User: The target is Amidohydrolase 2 from Planctomycetia.

Target sequence: MDDPGMPKLWQTAADEGLAVCPLINPGDIQYVDALCKKHPDTTVVVDHFARIGVSGKIERDSLKQLCRLARFPNTHVKTSAFYALGKKQPPYDDLIPMIKQVTEHFGPERLMWASDCPYQVDEGHSYEASIALIRDRIDFLSASDKQWLLKGTAENVFFA

Starting minibinder: SPLPERFYAGAPDGEPMTAEELIDYIRREFPDFYEQFSVDGELAGVEVLLAFVGRDPDDPDRIFAIVVVENERGNRYVLVELLR

This is the structural model for those sequences.
Amino acid sequence: MDDPGMPKLWQTAADEGLAVCPLINPGDIQYVDALCKKHPDTTVVVDHFARIGVSGKIERDSLKQLCRLARFPNTHVKTSAFYALGKKQPPYDDLIPMIKQVTEHFGPERLMWASDCPYQVDEGHSYEASIALIRDRIDFLSASDKQWLLKGTAENVFFA
Amino acid sequence: SPLPERFYAGAPDGEPMTAEELIDYIRREFPDFYEQFSVDGELAGVEVLLAFVGRDPDDPDRIFAIVVVENERGNRYVLVELLR
């Protein structure tokens, strides 16, 4: 019998109906991918785009790896922590191409915005600037898409 | 506070565990560690039931934190941070 570890946690969470919310760096995406491949029934919510953009740049290979997680039916992405990613400056427009790509791959029903307060409200960053990116500034999101990102997905995963 | 070097995640013997059994295992074996990890924002409005830090036995170069929480509706979920 293999020693227990993260694969056991993934499977136990699936068996008990618990979501697993990994907070990872871009280099860890393939580790999560391997766990999802072995345990496709586990509900997974990846925080903050797996920190793609923490370096200041949206690395294309990392984004491709994140988007490949969409092939598993129970994976989700939090679109959040904009203060920490890319240019790290309101209105966060440099993140729109990444948000577009994850929306295309995961669909709005597997994406959720989160405030990430209190960190979001420091040093010229604000809750309003963060939520406004999703609510107001992105033109490819329909009203229904915005309902999913701002409320519906999180309700479905964490409050059902 | 320093990370406990002797802890790891998951069942050490490879026996299947329910979520309740995993929570009980974490509470019993690692009662003091949830304070070492901030799951800020995500813990607003939730109760932290358990937290611990350990090595992945399948990949011992990976150090991670696990936090089990319960929200206002009684739903439980698992937060995992890979610390390295």
């Amino acid at each position: 019998m293999d020693d227990p570890g993260m694969p056991k946690l993934w499977q136990t969470a699936a068996d008990e109906g618990l979501a697993v919310c990994p907070l990872i760096n871009p280099g860890d995406i393939q580790y999560v991918d391997a766990l999802c491949k072995k345990h496709p029934d586990t509900t997974v919510v990846v925080d903050h785009f797996a920190r793609i953009g923490v370096s200041g740049k949206i690395e294309r290979d990392s984004l491709k790896q994140l988007c490949r997680l969409a092939r598993f039916p129970n994976t989700h992405v939090k679109t959040s922590a904009f203060y920490a990613l890319g240019k790290k400056q309101p209105p966060y427009d440099d993140l729109i191409p990444m948000i577009k790509q994850v929306t295309e791959h995961f669909g709005p029903e597997r994406l959720m915005w989160a405030s990430d307060c209190p960190y979001q409200v420091d040093e010229g960053h604000s809750y309003e600037a963060s939520i406004a990116l999703i609510r107001d500034r992105i033109d490819f999101l329909s009203a229904s898409d915005k309902q999913w990102l701002l409320k519906g997905t999180a309700e479905n995963v964490f409050f059902a | 506070s320093p990370l406990p070097e002797r802890f790891y995640a998951g069942a050490p013997d490879g026996e299947p565990m329910t979520a309740e059994e995993l929570i009980d295992y974490i509470r019993r074996e690692f009662p003091d560690f949830y304070e070492q990890f901030s799951v800020d924002g995500e813990l607003a409005g939730v109760e932290v039931l358990l937290a611990f830090v350990g090595r992945d036995p399948d990949d011992p170069d990976r150090i991670f934190a696990i936090v089990v929480v319960e929200n206002e509706r009684g739903n439980r979920y698992v937060l995992v941070e890979l610390l390295r």

All structures and outcomes here come from computation, not experiment.

The first round is Leu82Lys. Binder Leu82 shares a backbone hydrogen bond with target Leu23 and rests against Ile24, Asp28 and Tyr31. Would this be a step backward?

Model: Yes, predicted binding worsens. The model finds no reliable placement for the binder, perhaps because a charged lysine replaces leucine's hydrophobic packing poorly.

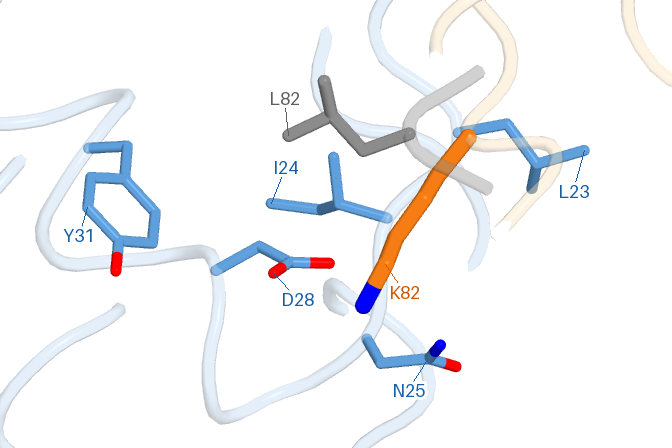
Leu82Lys, with the old side chain gray, the new one orange, and target Leu23, Ile24, Asn25, Asp28 and Tyr31 blue. Throughout, dashed lines are the polar contacts of just the one model drawn; the discussion ignores those that don't recur across predictions.

User: Binder Arg73 forms a salt bridge with target Glu155, lies against Phe159 and hydrogen-bonds to its backbone. How does Arg73Glu fare against the parent sequence?

Model: It fares worse in the prediction, with no dependable bound arrangement. Glutamate cannot donate that hydrogen bond and probably repels target Glu155.

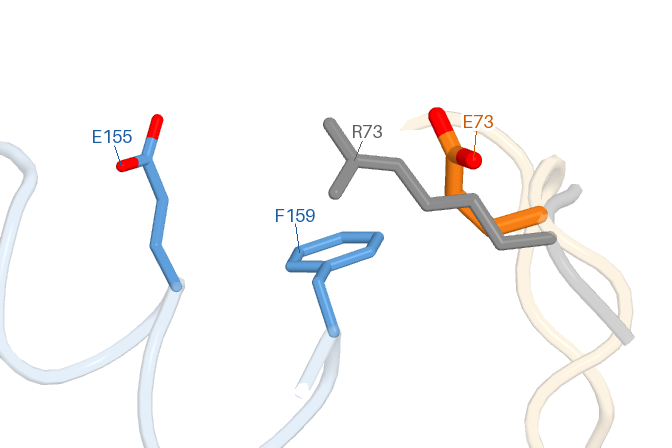
Arg73Glu beside target Glu155 and Phe159.

User: Binder Val80, in the third strand, touches target Met6 and pairs its backbone with Cys21 and Leu23. Does Val80Thr retain, exceed or fall short of the parent's predicted binding?

Model: It falls short, and its placement becomes uncertain. Threonine is shaped like valine, so the likely cost is putting a hydroxyl in nonpolar surroundings.

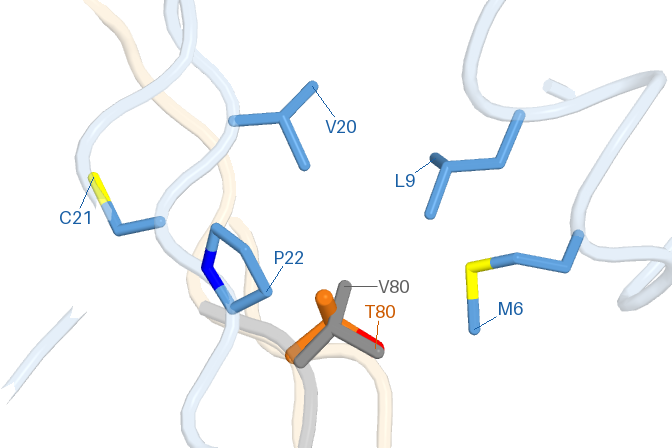
Val80Thr with target Met6, Leu9, Val20, Cys21 and Pro22.

User: Binder Ser38 sits in a loop with no lasting target contact. Would Ser38Thr disrupt binding?

Model: No, it greatly enhances predicted binding, and this becomes the parent sequence. Thr38 has no lasting contact either, so nothing local explains the gain. The binder shifts, however: its Asp32 forms a salt bridge with target Arg51, while its Val80 and Leu82 reach target Pro22 and Met6, respectively.

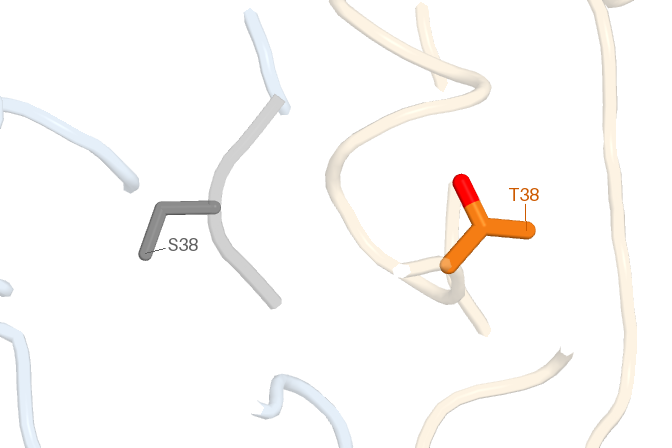
Ser38Thr, with the old binder overlaid on the new pose and no target residue near enough to draw.

User: Binder Leu79, in the third strand, leans on target Cys21. Is Leu79Arg an improvement or a regression?

Model: A predicted regression. Arg79 pairs with target Asp47 but approaches the positive Lys78. The binder moves, gaining contacts through its Arg6 and Phe7 but losing some with target Arg51 and Leu23. Repulsion and rearrangement may outweigh the new salt bridge.

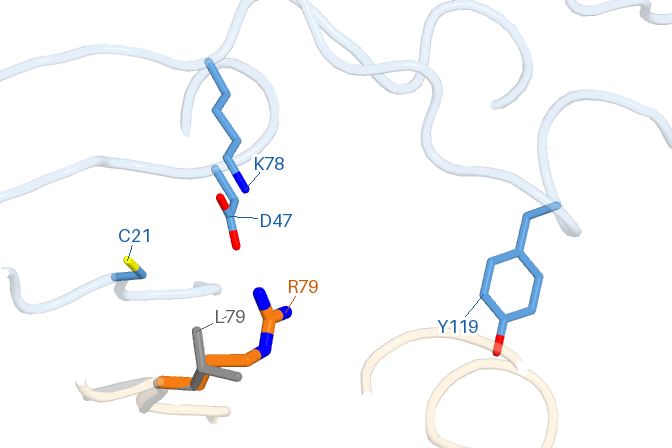
Leu79Arg with target Cys21, Asp47, Lys78 and Tyr119.

User: In this parent, binder Arg73 lies against target Phe159 and bonds to its backbone. Would Arg73Asn be a step backward?

Model: Yes, computed binding worsens. Asn73 still touches Phe159 but loses the hydrogen bond. Both replacements here suggest that the loop benefits from a long hydrogen-bond donor.

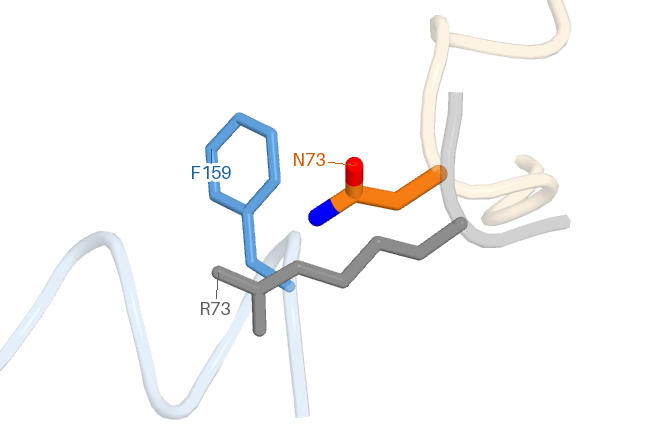
Arg73Asn beside target Phe159.

User: Binder Glu81, in the third strand, contacts target Leu23 and forms a salt bridge with Arg51. How does Glu81Met fare?

Model: It is predicted to fare far better, and joins Ser38Thr in the parent sequence. Met81 keeps the Leu23 contact, though the salt bridges to target Arg51 disappear. The binder resettles, bringing its Phe7 onto target Thr12 and Leu18 and its Tyr8 onto target Gly5. A nonpolar neighbor probably suits Leu23 better, and the new position may also help.

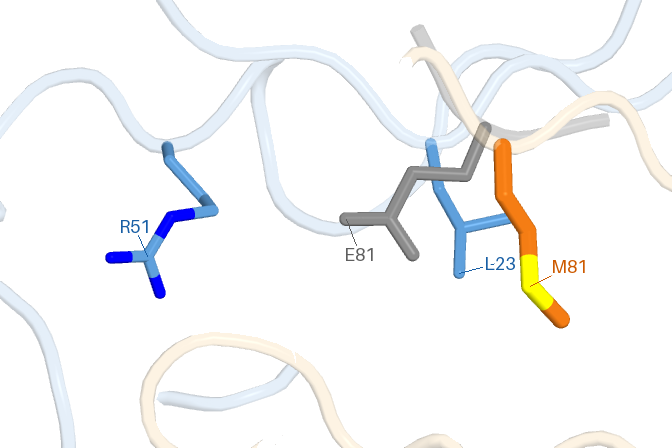
Glu81Met with target Leu23 and Arg51.

User: Binder Glu42, in the third helix, touches target Leu23 near the similarly charged Asp47 and Asp116. Does Glu42Arg retain, exceed or fall short of the parent's modelled binding?

Model: It falls short. Arg42 holds no stable contact, and the binder shifts, gaining contacts with target Asn25 and His48 but losing some with Pro4, Gly5 and Met6. Reversing the charge looks attractive, but lost packing may matter more.

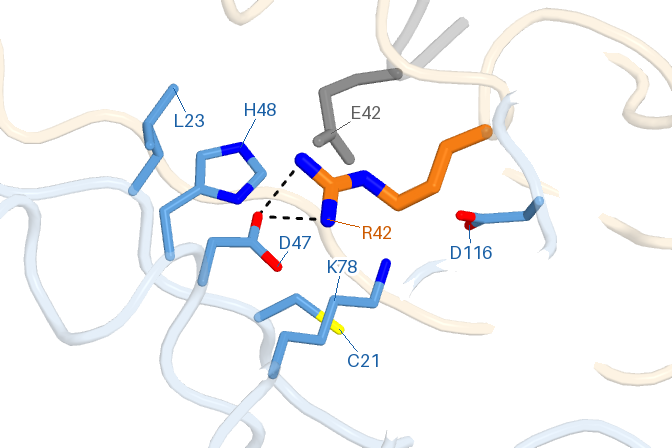
Glu42Arg with target residues including Leu23, Asp47, Lys78 and Asp116.

User: Binder Phe64, in the second strand, sits against target Met6. Would Phe64Tyr disrupt binding?

Model: No, predicted binding looks undisturbed. Tyr64 keeps that contact, presumably through the ring both residues share. A tie leaves the parent sequence unchanged.

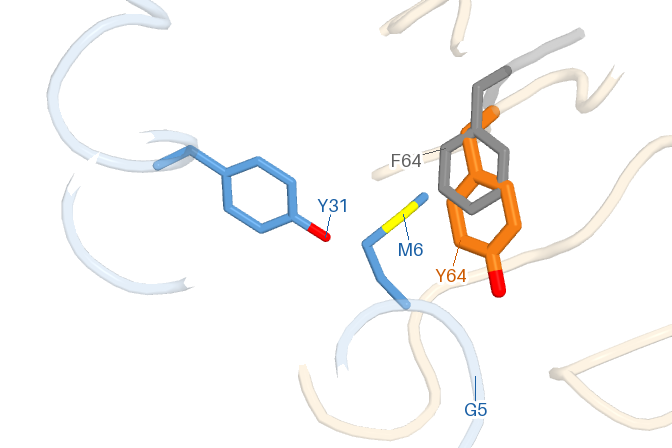
Phe64Tyr with target Gly5, Met6 and Tyr31.

User: Binder Thr38 now touches target Tyr119. Is Thr38Val an improvement or a regression?

Model: A regression, by the prediction. Val38 loses that contact, and binder Gln36 no longer presses against target Arg51, though contacts appear elsewhere. A branched, wholly nonpolar side chain may seat this loop less well.

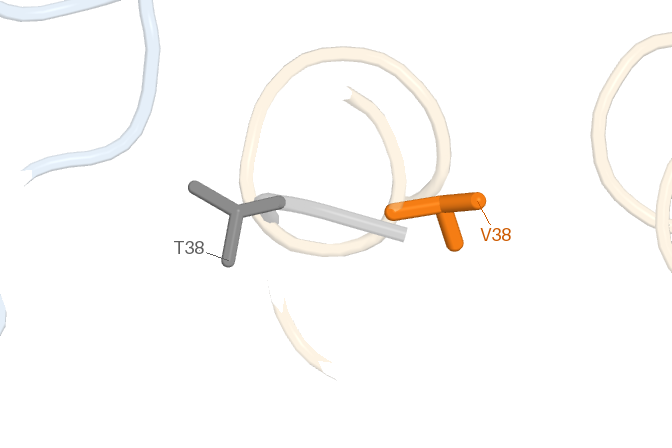
Thr38Val, with the old binder overlaid on the new pose and no target residue near enough to draw.

User: Binder Arg6, in a loop, only grazes target Lys8 and Thr12. Would Arg6Thr be a step backward?

Model: No, the prediction is more like standing still. Thr6 settles against both, but binder Tyr8 leaves target Gly5 and Met6, possibly cancelling the gain.

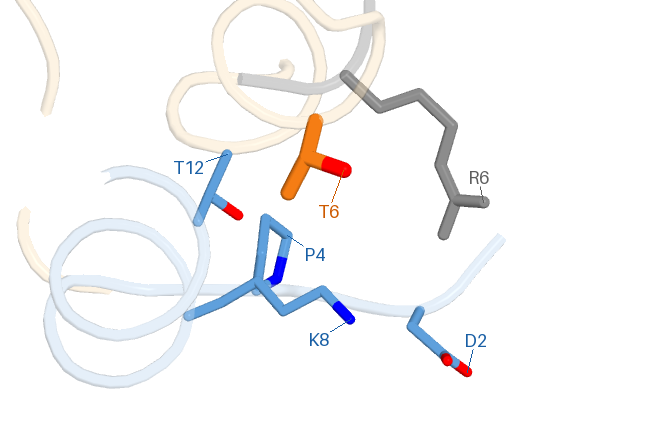
Arg6Thr with target Asp2, Pro4, Lys8 and Thr12.

User: How does Thr38Gly fare, removing the binder side chain that meets target Tyr119?

Model: About equally in the model. Gly38 only brushes Tyr119, so neither that packing nor the hydroxyl seems essential. Loop shape may matter more, though the contacts do not explain the preferences here.

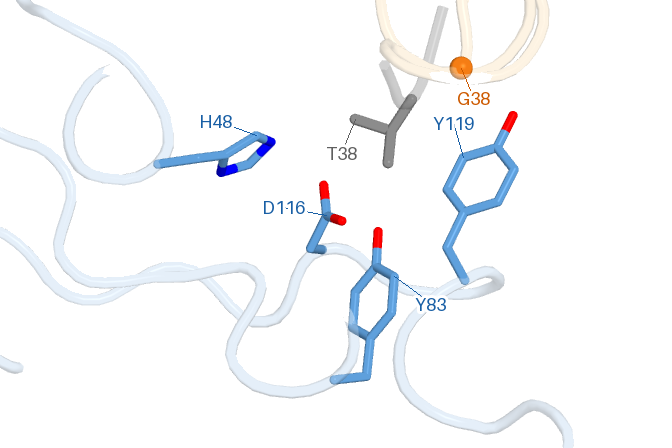
Thr38Gly with target His48, Tyr83, Asp116 and Tyr119.

User: Binder Leu82, in the third strand, still bonds to target Leu23 and touches Ile24, Asp28 and Tyr31. Does Leu82Asp retain, exceed or fall short of the parent's expected binding?

Model: It falls short. Asp82 keeps the backbone bond but loses the packing and puts negative charge beside target Asp28. With lysine also unfavorable, this site appears to prefer a hydrophobic residue to either charge.

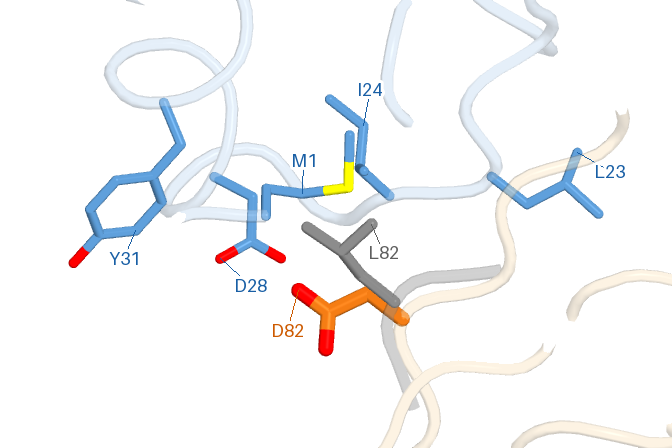
Leu82Asp with target Met1, Leu23, Ile24, Asp28 and Tyr31.

User: Would Arg6Met, where the binder skims target Lys8 and Thr12, disrupt binding?

Model: No, computed binding looks undisturbed. Met6 of the binder rests on target Thr12, while binder Tyr8 again loses contacts. As with threonine, this looks like an even trade.

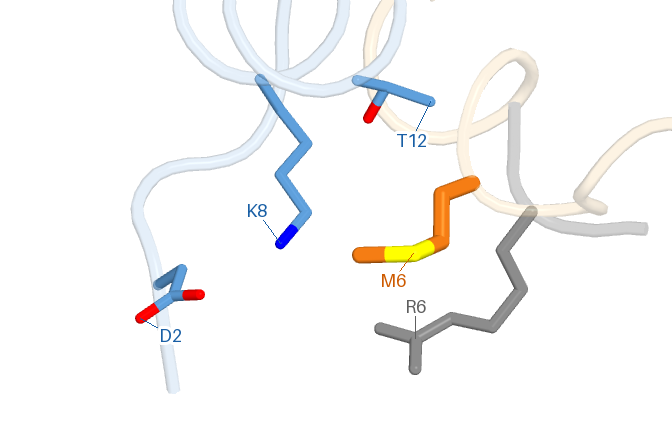
Arg6Met with target Asp2, Lys8 and Thr12.

User: Glu42Met replaces the binder glutamate that touches target Leu23 near Asp47 and Asp116. Is it an improvement or a regression?

Model: Neither; it is predicted to perform on par. Met42 keeps the Leu23 contact that arginine loses. Removing the negative charge brings no clear gain, suggesting that the repulsion costs little.

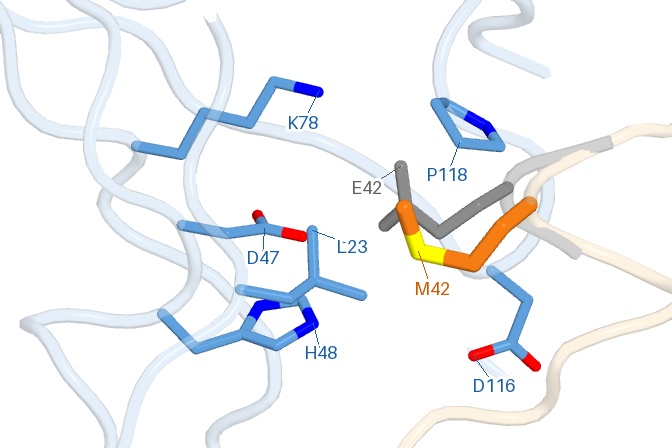
Glu42Met with target residues including Leu23, Asp47 and Asp116.

User: Binder Ile66, in the second strand, contacts target Leu9. Would Ile66Val be a step backward?

Model: No, modelled binding stands about still. Val66 also reaches Leu9, so isoleucine's extra carbon seems dispensable.

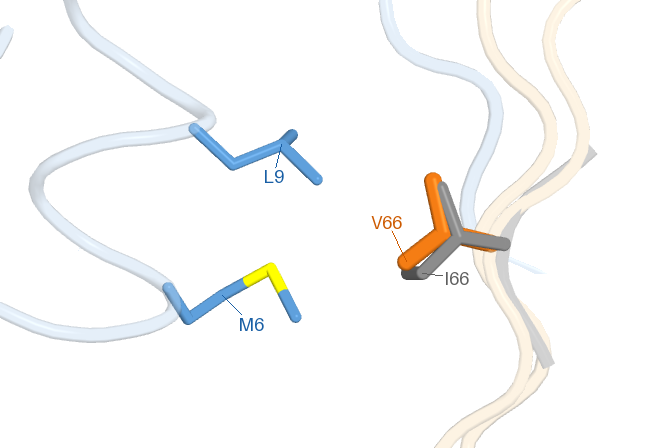
Ile66Val with target Met6 and Leu9.

User: Binder Gly10, in a loop, hardly reaches target Gly5. How does Gly10Gln fare?

Model: About equally in the prediction. Gln10 makes a backbone hydrogen bond with target Gly5 and touches Lys8, and binder Leu3 meets target Glu16 and Leu18. Contacts lost by binder Tyr8 and Val80 may offset these gains.

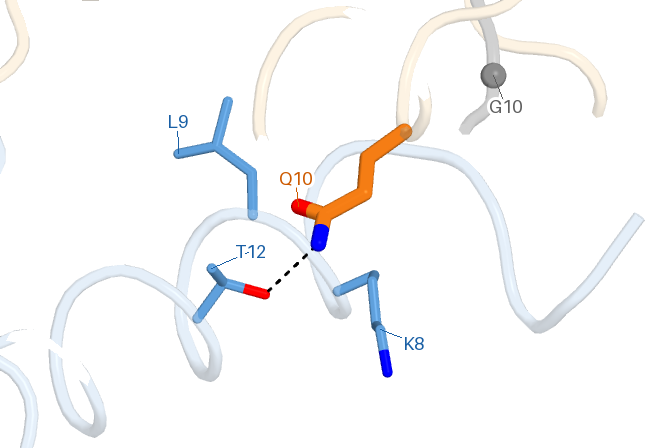
Gly10Gln with target Lys8, Leu9 and Thr12, the old binder overlaid on the new pose.

User: Binder Arg76, in the third strand, makes only glancing contact with target Leu18 and Ala19. Does Arg76Trp retain, exceed or fall short of the parent's predicted binding?

Model: It falls far short, and no trustworthy complex emerges. Arginine's faint contacts do not explain so large a loss, though tryptophan's rigid bulk may be hard to accommodate.

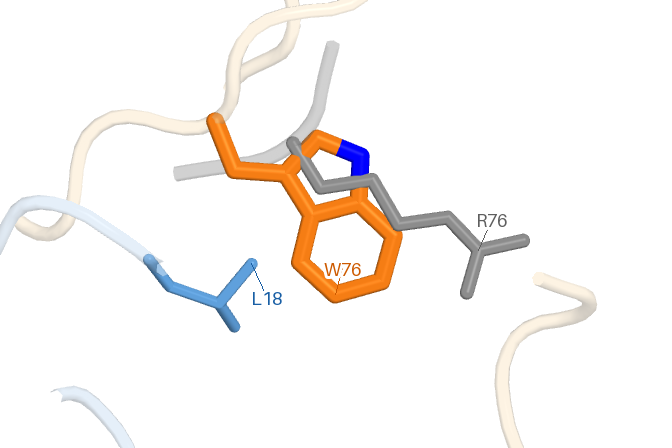
Arg76Trp beside target Leu18, the variant overlaid on the earlier design's pose.

User: Which design is best overall?

Model: The one carrying Ser38Thr and Glu81Met, predicted to bind far better than the starting minibinder.

Final sequence: SPLPERFYAGAPDGEPMTAEELIDYIRREFPDFYEQFTVDGELAGVEVLLAFVGRDPDDPDRIFAIVVVENERGNRYVLVMLLR

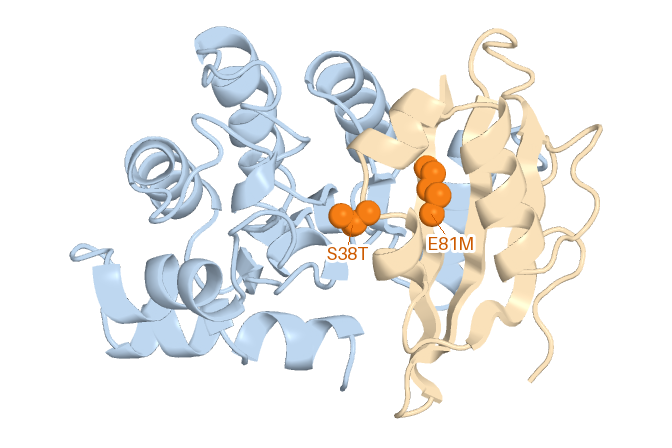
The final complex, with the target pale blue, the binder pale orange, and the Ser38Thr and Glu81Met side chains as orange spheres.

User: What does this target want from a binder?

Model: The predictions favor a strand that pairs its backbone, through binder positions 78, 80 and 82, with target Ala19, Cys21 and Leu23. Nonpolar side chains suit this stretch: binder Val78, Leu79, Val80, Met81 and Leu82. Nearby, an aromatic ring at 64 and isoleucine or valine at 66 cover target Met6 and Leu9, joined by binder Phe7 and Tyr8.

Arginine is favored at binder position 73, reaching target Glu155 and Phe159. Binder Arg62 pairs with target Asp28, and binder Gln36 and Phe37 meet target Arg51, though no substitution tests these three. On the binder, position 38 accepts threonine or glycine, 42 accepts glutamate or methionine, and 6 and 10 tolerate the changes tried.

The predictions argue against charge at 82, arginine at 42 or 79, threonine at 80, valine at 38, glutamate or asparagine at 73, and especially tryptophan at 76. Along the pairing strand, they favor hydrophobic packing over salt bridges.